# Designing a minibinder against oxidized purine nucleoside triphosphate hydrolase

The target, a hydrolase sequence from Pancrustacea: MNRKVLTLVLIRKLNEVLLGYKKRGFGVNKWNGFGGKVEAKEGIYEAAARELREECGLVVLPVNLEKIGLINFEFVGDPLILEVHVFTSTKYEGHPFETEEMLPKWFHVTDIPFDDMWVDDKLWFPLFLSGKKFKGYFLFQGHDVILKHNLENITCF

The starting binder, 84 residues long: GKMTKEEKARIEEFVERIDRAVKQVRELVKKKPSPEAEELLELAERIQKKMREIKKEGGPKALDKFSWMSEYVIFVEEKYEELQ

The two are predicted to dock like this:
Amino acid sequence: MNRKVLTLVLIRKLNEVLLGYKKRGFGVNKWNGFGGKVEAKEGIYEAAARELREECGLVVLPVNLEKIGLINFEFVGDPLILEVHVFTSTKYEGHPFETEEMLPKWFHVTDIPFDDMWVDDKLWFPLFLSGKKFKGYFLFQGHDVILKHNLENITCF
Amino acid sequence: GKMTKEEKARIEEFVERIDRAVKQVRELVKKKPSPEAEELLELAERIQKKMREIKKEGGPKALDKFSWMSEYVIFVEEKYEELQ
């Protein structure tokens, strides 16, 4: 079974979350957290911190990243499984700035732009925002239709 | 499609719940001021406004918004209990 391991980082204040508008590549023209592929010989936490810095300039020490989710994605007709490790932190340094990949913006948690995000986000963001940890699975047909999914609250990873 | 009576009643229930929670969190801020209580009040008041808009709007889009906004109402209620 082919897997691609990816990271997704959601930086937040109590009532706000930082999202980036994806300027190119997979997921272009959608708001998302910051992340990407885990490279050879780096750990998942280090990859999450590296991608955050590369995409919006924020610095978070890997020890200050909290793992909150693990989501597996499949797309009909593609045997690749995307294994996405989801992190959050309130302990960051610097100010976010626009890069070639992302245009960052703070959103109040009640004003999350779900209509301009991947359609699965509205299903699991409430868990993230209420401090829950979770595991998920989503089967997509194309980019806009979920054929089936499963979400499970967990206490720890 | 149109909202059923049951769906309208559920939305009304949650409007009443967030109205009550806002009053509770205001009292909490007065009695036990903290940055956490003040941020919870800001959140509760934003949710209250959104829930009233959902009630006024009606229809399928209001039901979709209600499905995730109701989780925030529950979060405010739980966080209040934790902080009091």
């Amino acid at each position: 079974m082919n897997r691609k391991v990816l990271t997704l980082v959601l930086i937040r204040k109590l009532n706000e979350v930082l999202l980036g508008y994806k300027k190119r590549g997979f997921g272009v023209n959608k708001w998302n957290g910051f992340g990407g592929k885990v490279e050879a010989k780096e750990g998942i936490y280090e990859a999450a911190a590296r991608e955050l810095r590369e995409e919006c300039g924020l610095v978070v020490l890997p020890v200050n990243l909290e793992k909150i989710g693990l989501i597996n994605f499949e797309f009909v007709g593609d045997p690749l499984i995307l294994e996405v490790h989801v992190f959050t932190s309130t302990k960051y340094e610097g100010h976010p700035f626009e890069t070639e990949e992302m245009l960052p913006k703070w959103f109040h948690v009640t004003d999350i732009p779900f209509d301009d995000m991947w359609v699965d986000d509205k299903l699991w963001f409430p868990l993230f925002l209420s401090g829950k940890k979770f595991k998920g699975y989503f089967l997509f047909q194309g980019h806009d239709v979920i054929l089936k999914h499963n979400l499970e609250n967990i206490t720890c990873f | 499609g149109k909202m059923t009576k049951e769906e309208k009643a559920r939305i009304e229930e949650f409007v009443e719940r967030i109205d009550r929670a806002v009053k509770q969190v205001r009292e909490l801020v007065k009695k036990k001021p903290s940055p956490e209580a003040e941020e919870l009040l800001e959140l509760a008041e934003r949710i209250q406004k959104k829930m009233r808009e959902i009630k006024k709007e009606g229809g399928p889009k209001a039901l979709d918004k209600f499905s995730w906004m109701s989780e925030y109402v529950i979060f405010v209620e739980e966080k209040y209990e934790e902080l009091q």

The site combines target loop residues, including L14, N15, V109, T110, D111 and F114, with H108 on a strand and K122, P126, L129 and S130 on a helical surface. The binder's helix 2 meets the region around target N15, H108 and D111 with polar side chains, while its helix 3 lays aromatic rings against target F114, P126, L129 and their neighbors.

All structures and binding outcomes here are computed, not measured. Each step is compared with the current lead, the best design up to that point.

## 1. L43S and R46Y

If L43S and R46Y are made together, would you expect a stronger or weaker binder? Much weaker, by prediction.

On helix 2, L43 lightly brushes target N15, H108, V109 and T110, while R46 rests against H108 and T110 and forms a salt bridge with D111. The variant cannot be placed reliably on the target. It gives up both a hydrophobic side chain and a positive charge, and this step cannot separate their effects.

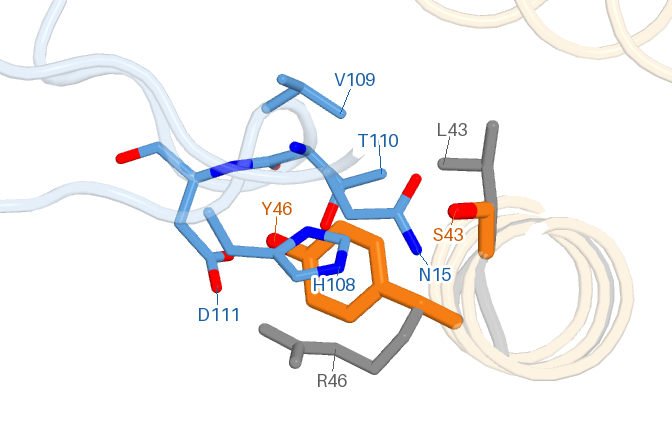
L43S and R46Y laid onto the earlier pose, with old side chains gray, new ones orange, and target N15, H108, V109, T110 and D111 blue. Dashes in these pictures mark polar contacts in a single prediction; only those that persist from model to model count as bonds in the text.

## 2. R46S

If you try R46S alone, what outcome for binding do you anticipate? Essentially no predicted change.

Serine loses the salt bridge to target D111 and the packing on T110, and only grazes H108. Arginine's contacts appear dispensable in the starting design, which remains the current lead.

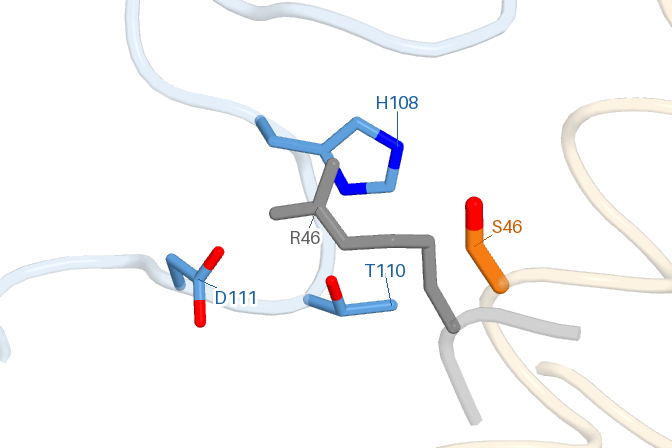
R46S with target H108, T110 and D111.

## 3. E36K

Does E36K make this a better binder? No, it is predicted to be about the same.

This helix 2 position just reaches target L14 with either side chain. Reversing the charge probably matters little so near the edge of the interface, and the substitution is not kept.

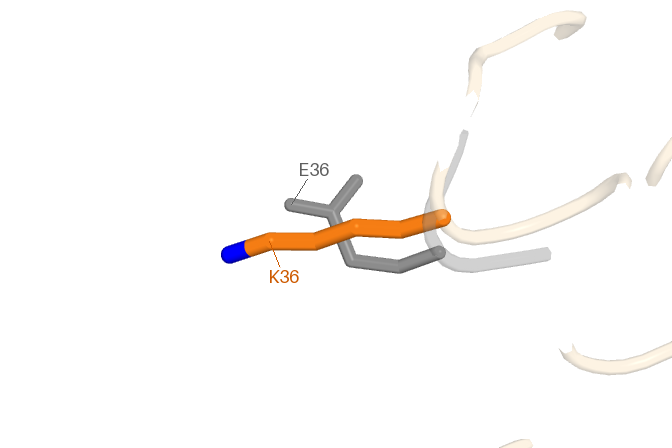
E36K, with no target residue close enough to be drawn.

## 4. Y72S

What is your verdict on Y72S? Detrimental to predicted binding.

From helix 3, Y72 packs against target V109, T110 and L129 and hydrogen-bonds to the backbone of V109. With serine, no dependable binding arrangement emerges. Serine retains a hydroxyl, but presumably lacks the reach and surface to replace tyrosine.

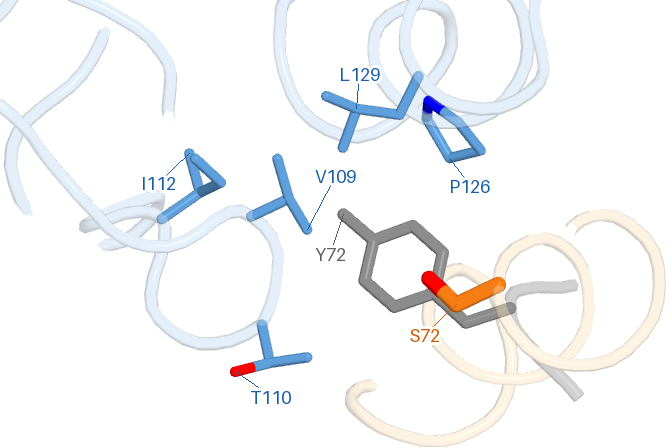
Y72S with target V109, T110, I112, P126 and L129.

## 5. M69L

Does the M69L variant bind more tightly than the current lead? No, it is expected to bind about as tightly.

M69, on helix 3, only skims target T110, and leucine makes no consistent target contact. Exchanging these similarly sized hydrophobic side chains seems to sacrifice little. The current lead keeps methionine.

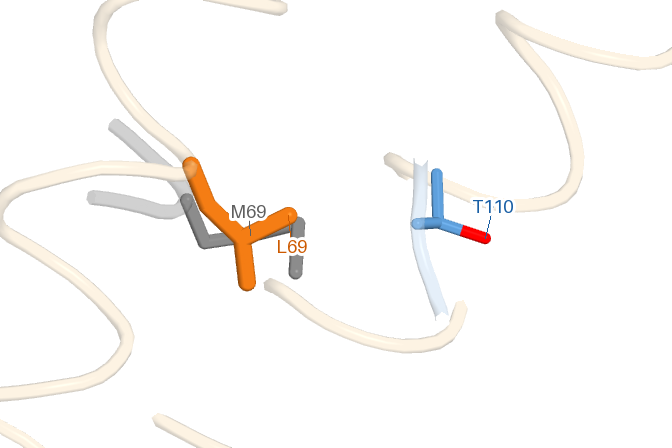
M69L with target T110.

## 6. W68R

May I ask whether W68R is bad news for binding? No, the prediction is neither good nor bad.

Arginine lies against target F114 and P126 from helix 3, as tryptophan does, perhaps because its long chain and flat tip can stand in for the ring. The salt bridge from binder D64 to target K122 disappears without an evident net cost. W68 stays.

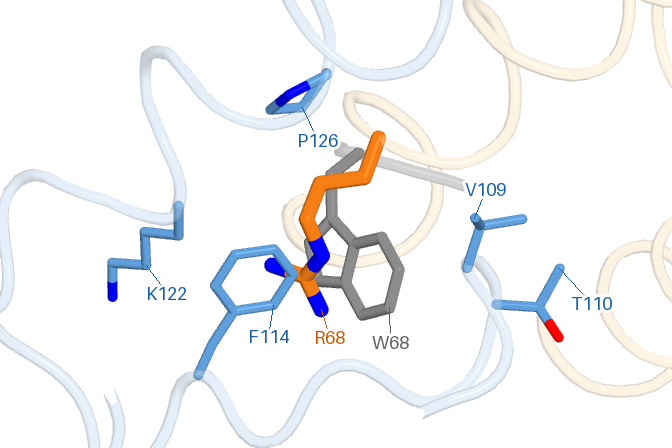
W68R with target V109, T110, F114, K122 and P126.

## 7. E39V

If E39V is made, would you call the result a stronger or weaker binder? Much stronger, according to the prediction.

E39, on helix 2, packs against target L14 and has a backbone hydrogen bond with N15. Valine keeps the bond and loses the packing, so the contacts do not explain the gain. One possibility is that an uncharged side chain is easier to accommodate beside hydrophobic L14. E39V joins the current lead.

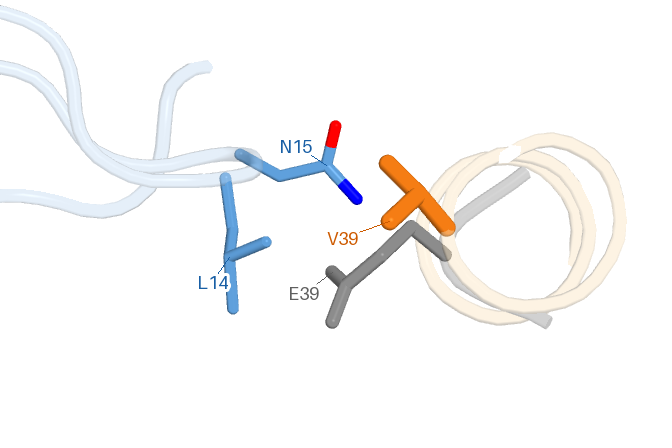
E39V with target L14 and N15.

## 8. K65R

What would you anticipate for binding if you tried K65R? A predicted improvement.

Neither lysine nor arginine holds a lasting contact with the target from this helix 3 position, and both are positively charged. The contacts offer no explanation. K65R is carried forward alongside E39V.

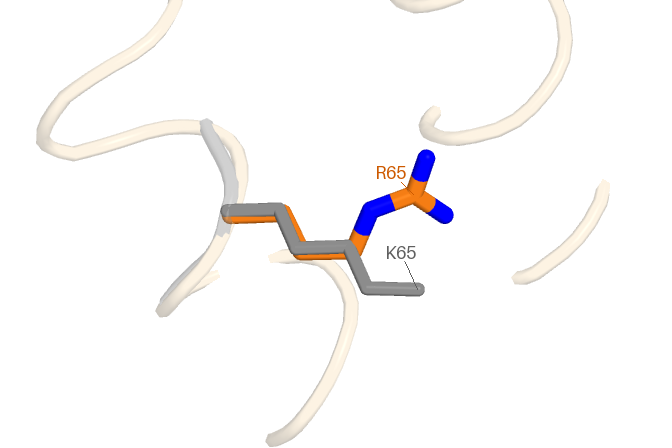
K65R, with no target residue near enough to be shown.

## 9. D64M

Does D64M make a better binder? No, a worse one, as modelled.

D64, on helix 3, forms a salt bridge with target K122. Methionine merely brushes K122 and D115, although binder M69 gains packing against target T110. Losing the charge pair may contribute, but it also vanishes in step 6 without a net penalty, so placing a hydrophobic side chain among charges may matter too. D64 stays.

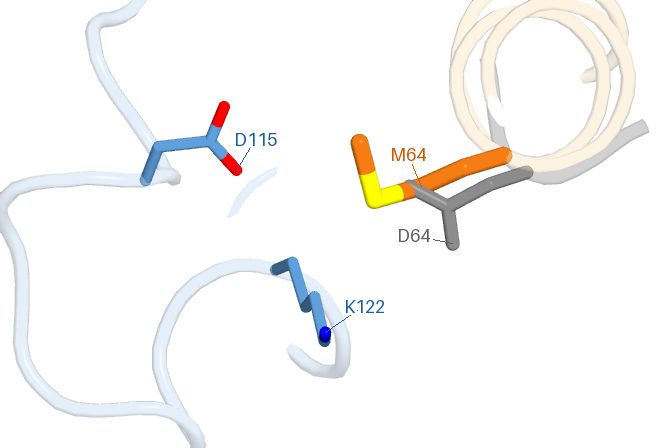
D64M with target D115 and K122.

## 10. Y72V

Your verdict on Y72V? Detrimental, the prediction says.

Valine cannot make tyrosine's hydrogen bond to the target V109 backbone, and it scarcely reaches V109 and L129. Helix 2 contacts change too: binder V39 and L40 settle against target L14, and V39 trades its hydrogen bond with N15 for packing. Taken with Y72S, this suggests that a small side chain, polar or hydrophobic, cannot do tyrosine's job.

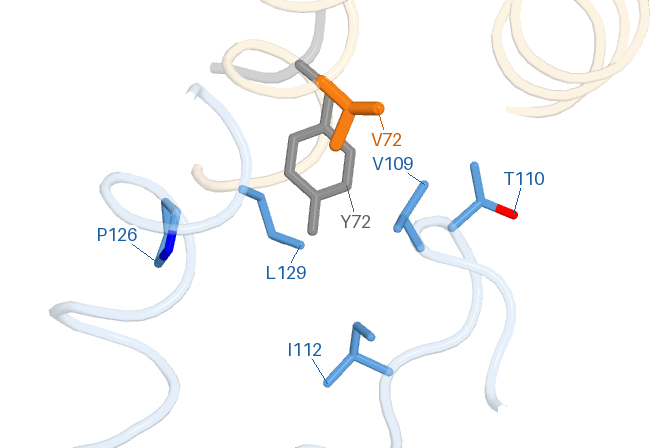
Y72V with target V109, T110, I112, P126 and L129.

## 11. E42Q

Does the E42Q variant hold the target more tightly than the current lead does? No, it is predicted to bind far less tightly.

E42, on helix 2, hydrogen-bonds to target N15 and H108, whereas glutamine maintains no target contact. Binder R46 gains a hydrogen bond and packing with target T110, and binder D64 comes close to the similarly charged target D115. Since glutamine is nearly the size of glutamate, the charged, hydrogen-bond-accepting carboxylate is probably what matters.

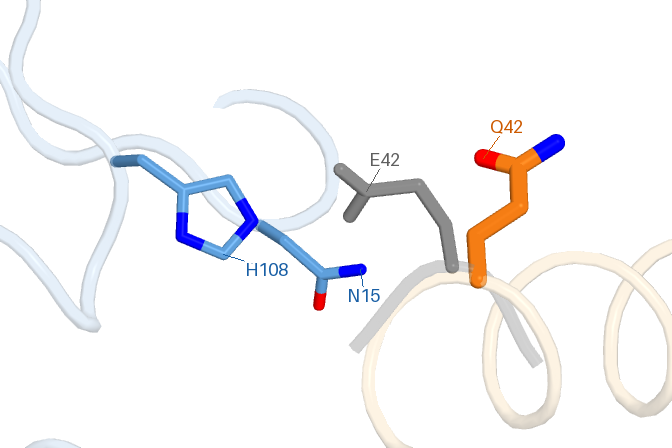
E42Q with target N15 and H108.

## 12. L43A

May I ask if L43A is bad news for binding? Yes, it is predicted to be very bad news.

In the current lead, L43 packs against target N15, which alanine hardly reaches. That is a small contact change for so large a decline. Leucine's bulk may fill space at the interface or help hold helix 2 in position.

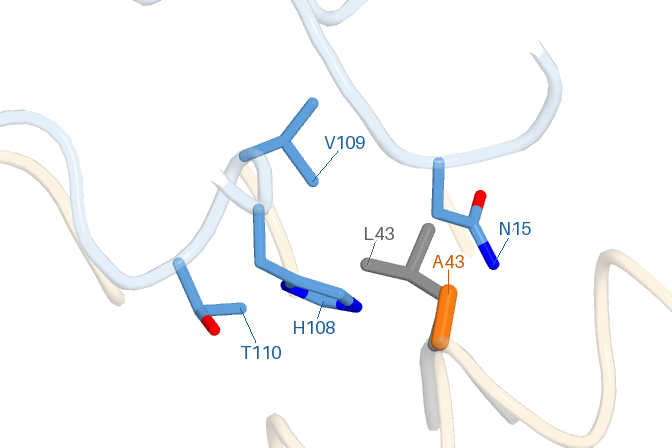
L43A with target N15, H108, V109 and T110.

## 13. I47T and F75I

With I47T and F75I made together, would you expect a stronger or weaker binder? Much stronger, as computed.

Position 47, on helix 2, grazes target T110 before and after. On helix 3, F75 rests against target S130, while isoleucine engages both L129 and S130. Elsewhere, binder E42 gains packing against target H108, as does binder M69 against target T110. Binder L43 loses its packing with target N15, and binder D64 approaches the negative target D115.

The branched isoleucine may fit this helical surface better than a broad ring, but neither substitution is tested alone, so the credit belongs to the pair. Both enter the current lead.

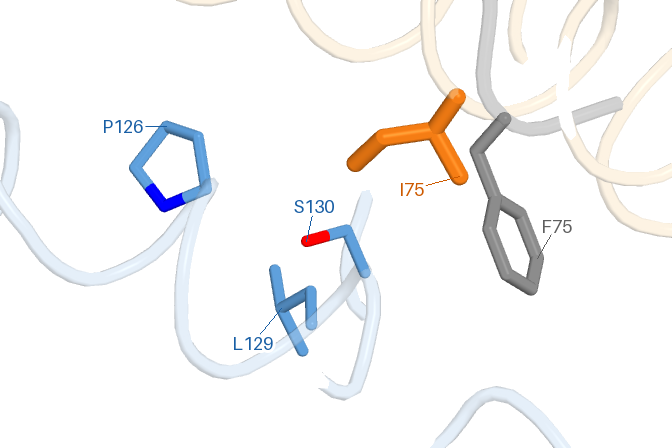
F75I with target P126, L129 and S130.

## 14. R46L

If you try R46L, what do you anticipate for binding? A large predicted decline.

Leucine still lies against target H108 but cannot form the salt bridge with D111, and binder E42 loses its packing on H108. Serine also removes that bridge in step 2 with little effect, so charge alone is an incomplete explanation. The bridge may matter more in this lead, or leucine may disturb the neighboring E42.

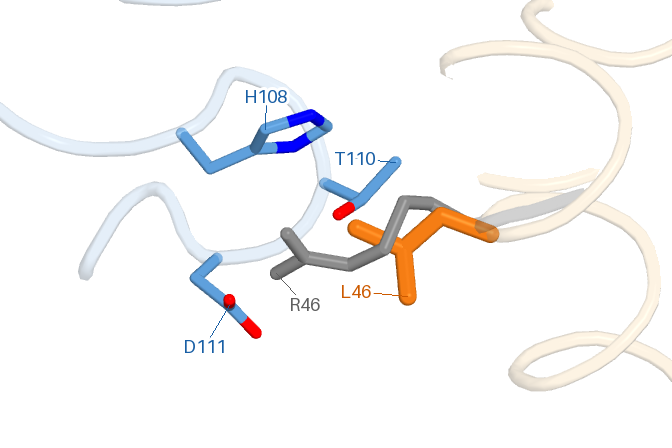
R46L with target H108, T110 and D111.

## 15. W68Y and M69W

Do W68Y and M69W make this a better binder? No, a far worse one is predicted.

In the current lead, W68 sits against target F114 and K122, and M69 against target T110. The variant's placement is too uncertain to assign contacts. Earlier tolerance of W68R and M69L hints that tryptophan's bulk at position 69 could be the problem, but either substitution may be responsible.

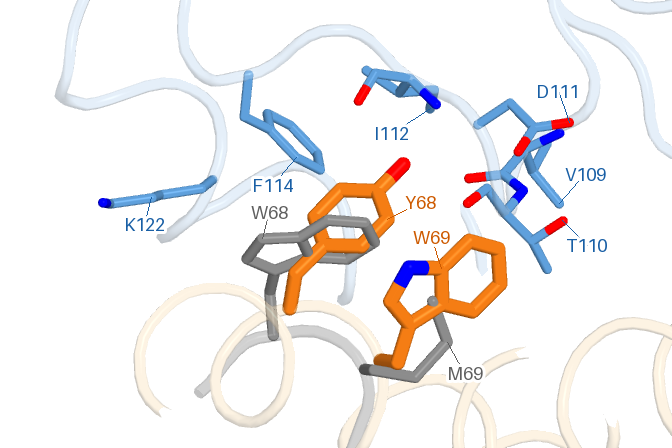
W68Y and M69W laid onto the earlier pose, with target V109, T110, D111, I112, F114 and K122.

## 16. L43T and I75V

What is the verdict on L43T with I75V? Strongly detrimental to predicted binding.

L43 lightly touches target N15, H108, V109 and T110, while I75 packs against target L129 and S130. With both side chains shortened, no reliable bound arrangement is found. The decline fits the sensitivity seen with L43A, although I75V may contribute as well.

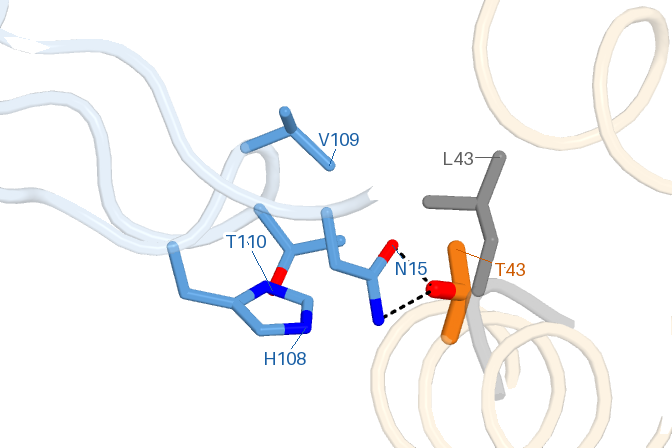
L43T with target N15, H108, V109 and T110.

## The final design

The best design overall comes from step 13. It carries E39V, I47T, K65R and F75I and is predicted to bind far better than the start. Its interface is modelled with confidence and also includes a salt bridge from binder E78 to target K132.

Its sequence: GKMTKEEKARIEEFVERIDRAVKQVRELVKKKPSPEAEVLLELAERTQKKMREIKKEGGPKALDRFSWMSEYVIIVEEKYEELQ

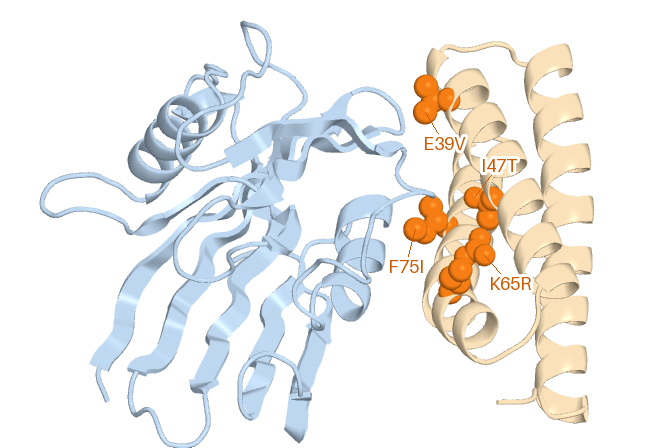
The final complex, with the target pale blue, the binder pale orange, and the side chains changed by E39V, I47T, K65R and F75I as orange spheres.

## What this target wants from a binder

On binder helix 2, the predictions favor a carboxylate at position 42 for target N15 and H108, leucine's bulk at 43, and valine over glutamate at 39. R46 and K50 supply positive charge opposite target D111, although serine is tolerated at 46 in the starting design and K50 is untested.

On binder helix 3, they favor tyrosine at 72, which both reaches the target V109 backbone and packs against V109, T110 and L129. Aspartate is preferred to methionine at 64, near target K122, while either tryptophan or arginine at 68 can cover target F114 in the starting design. Isoleucine at 75, facing target L129 and S130, is favored together with threonine at 47. Arginine at 65 helps for reasons the contacts do not reveal.

The predictions argue against shrinking binder positions 43 or 72, neutralizing E42, placing leucine at 46, and combining W68Y with M69W. They also caution against judging a position by its contacts alone: L43 touches the target only modestly, yet every variant that replaces it is predicted to bind far worse.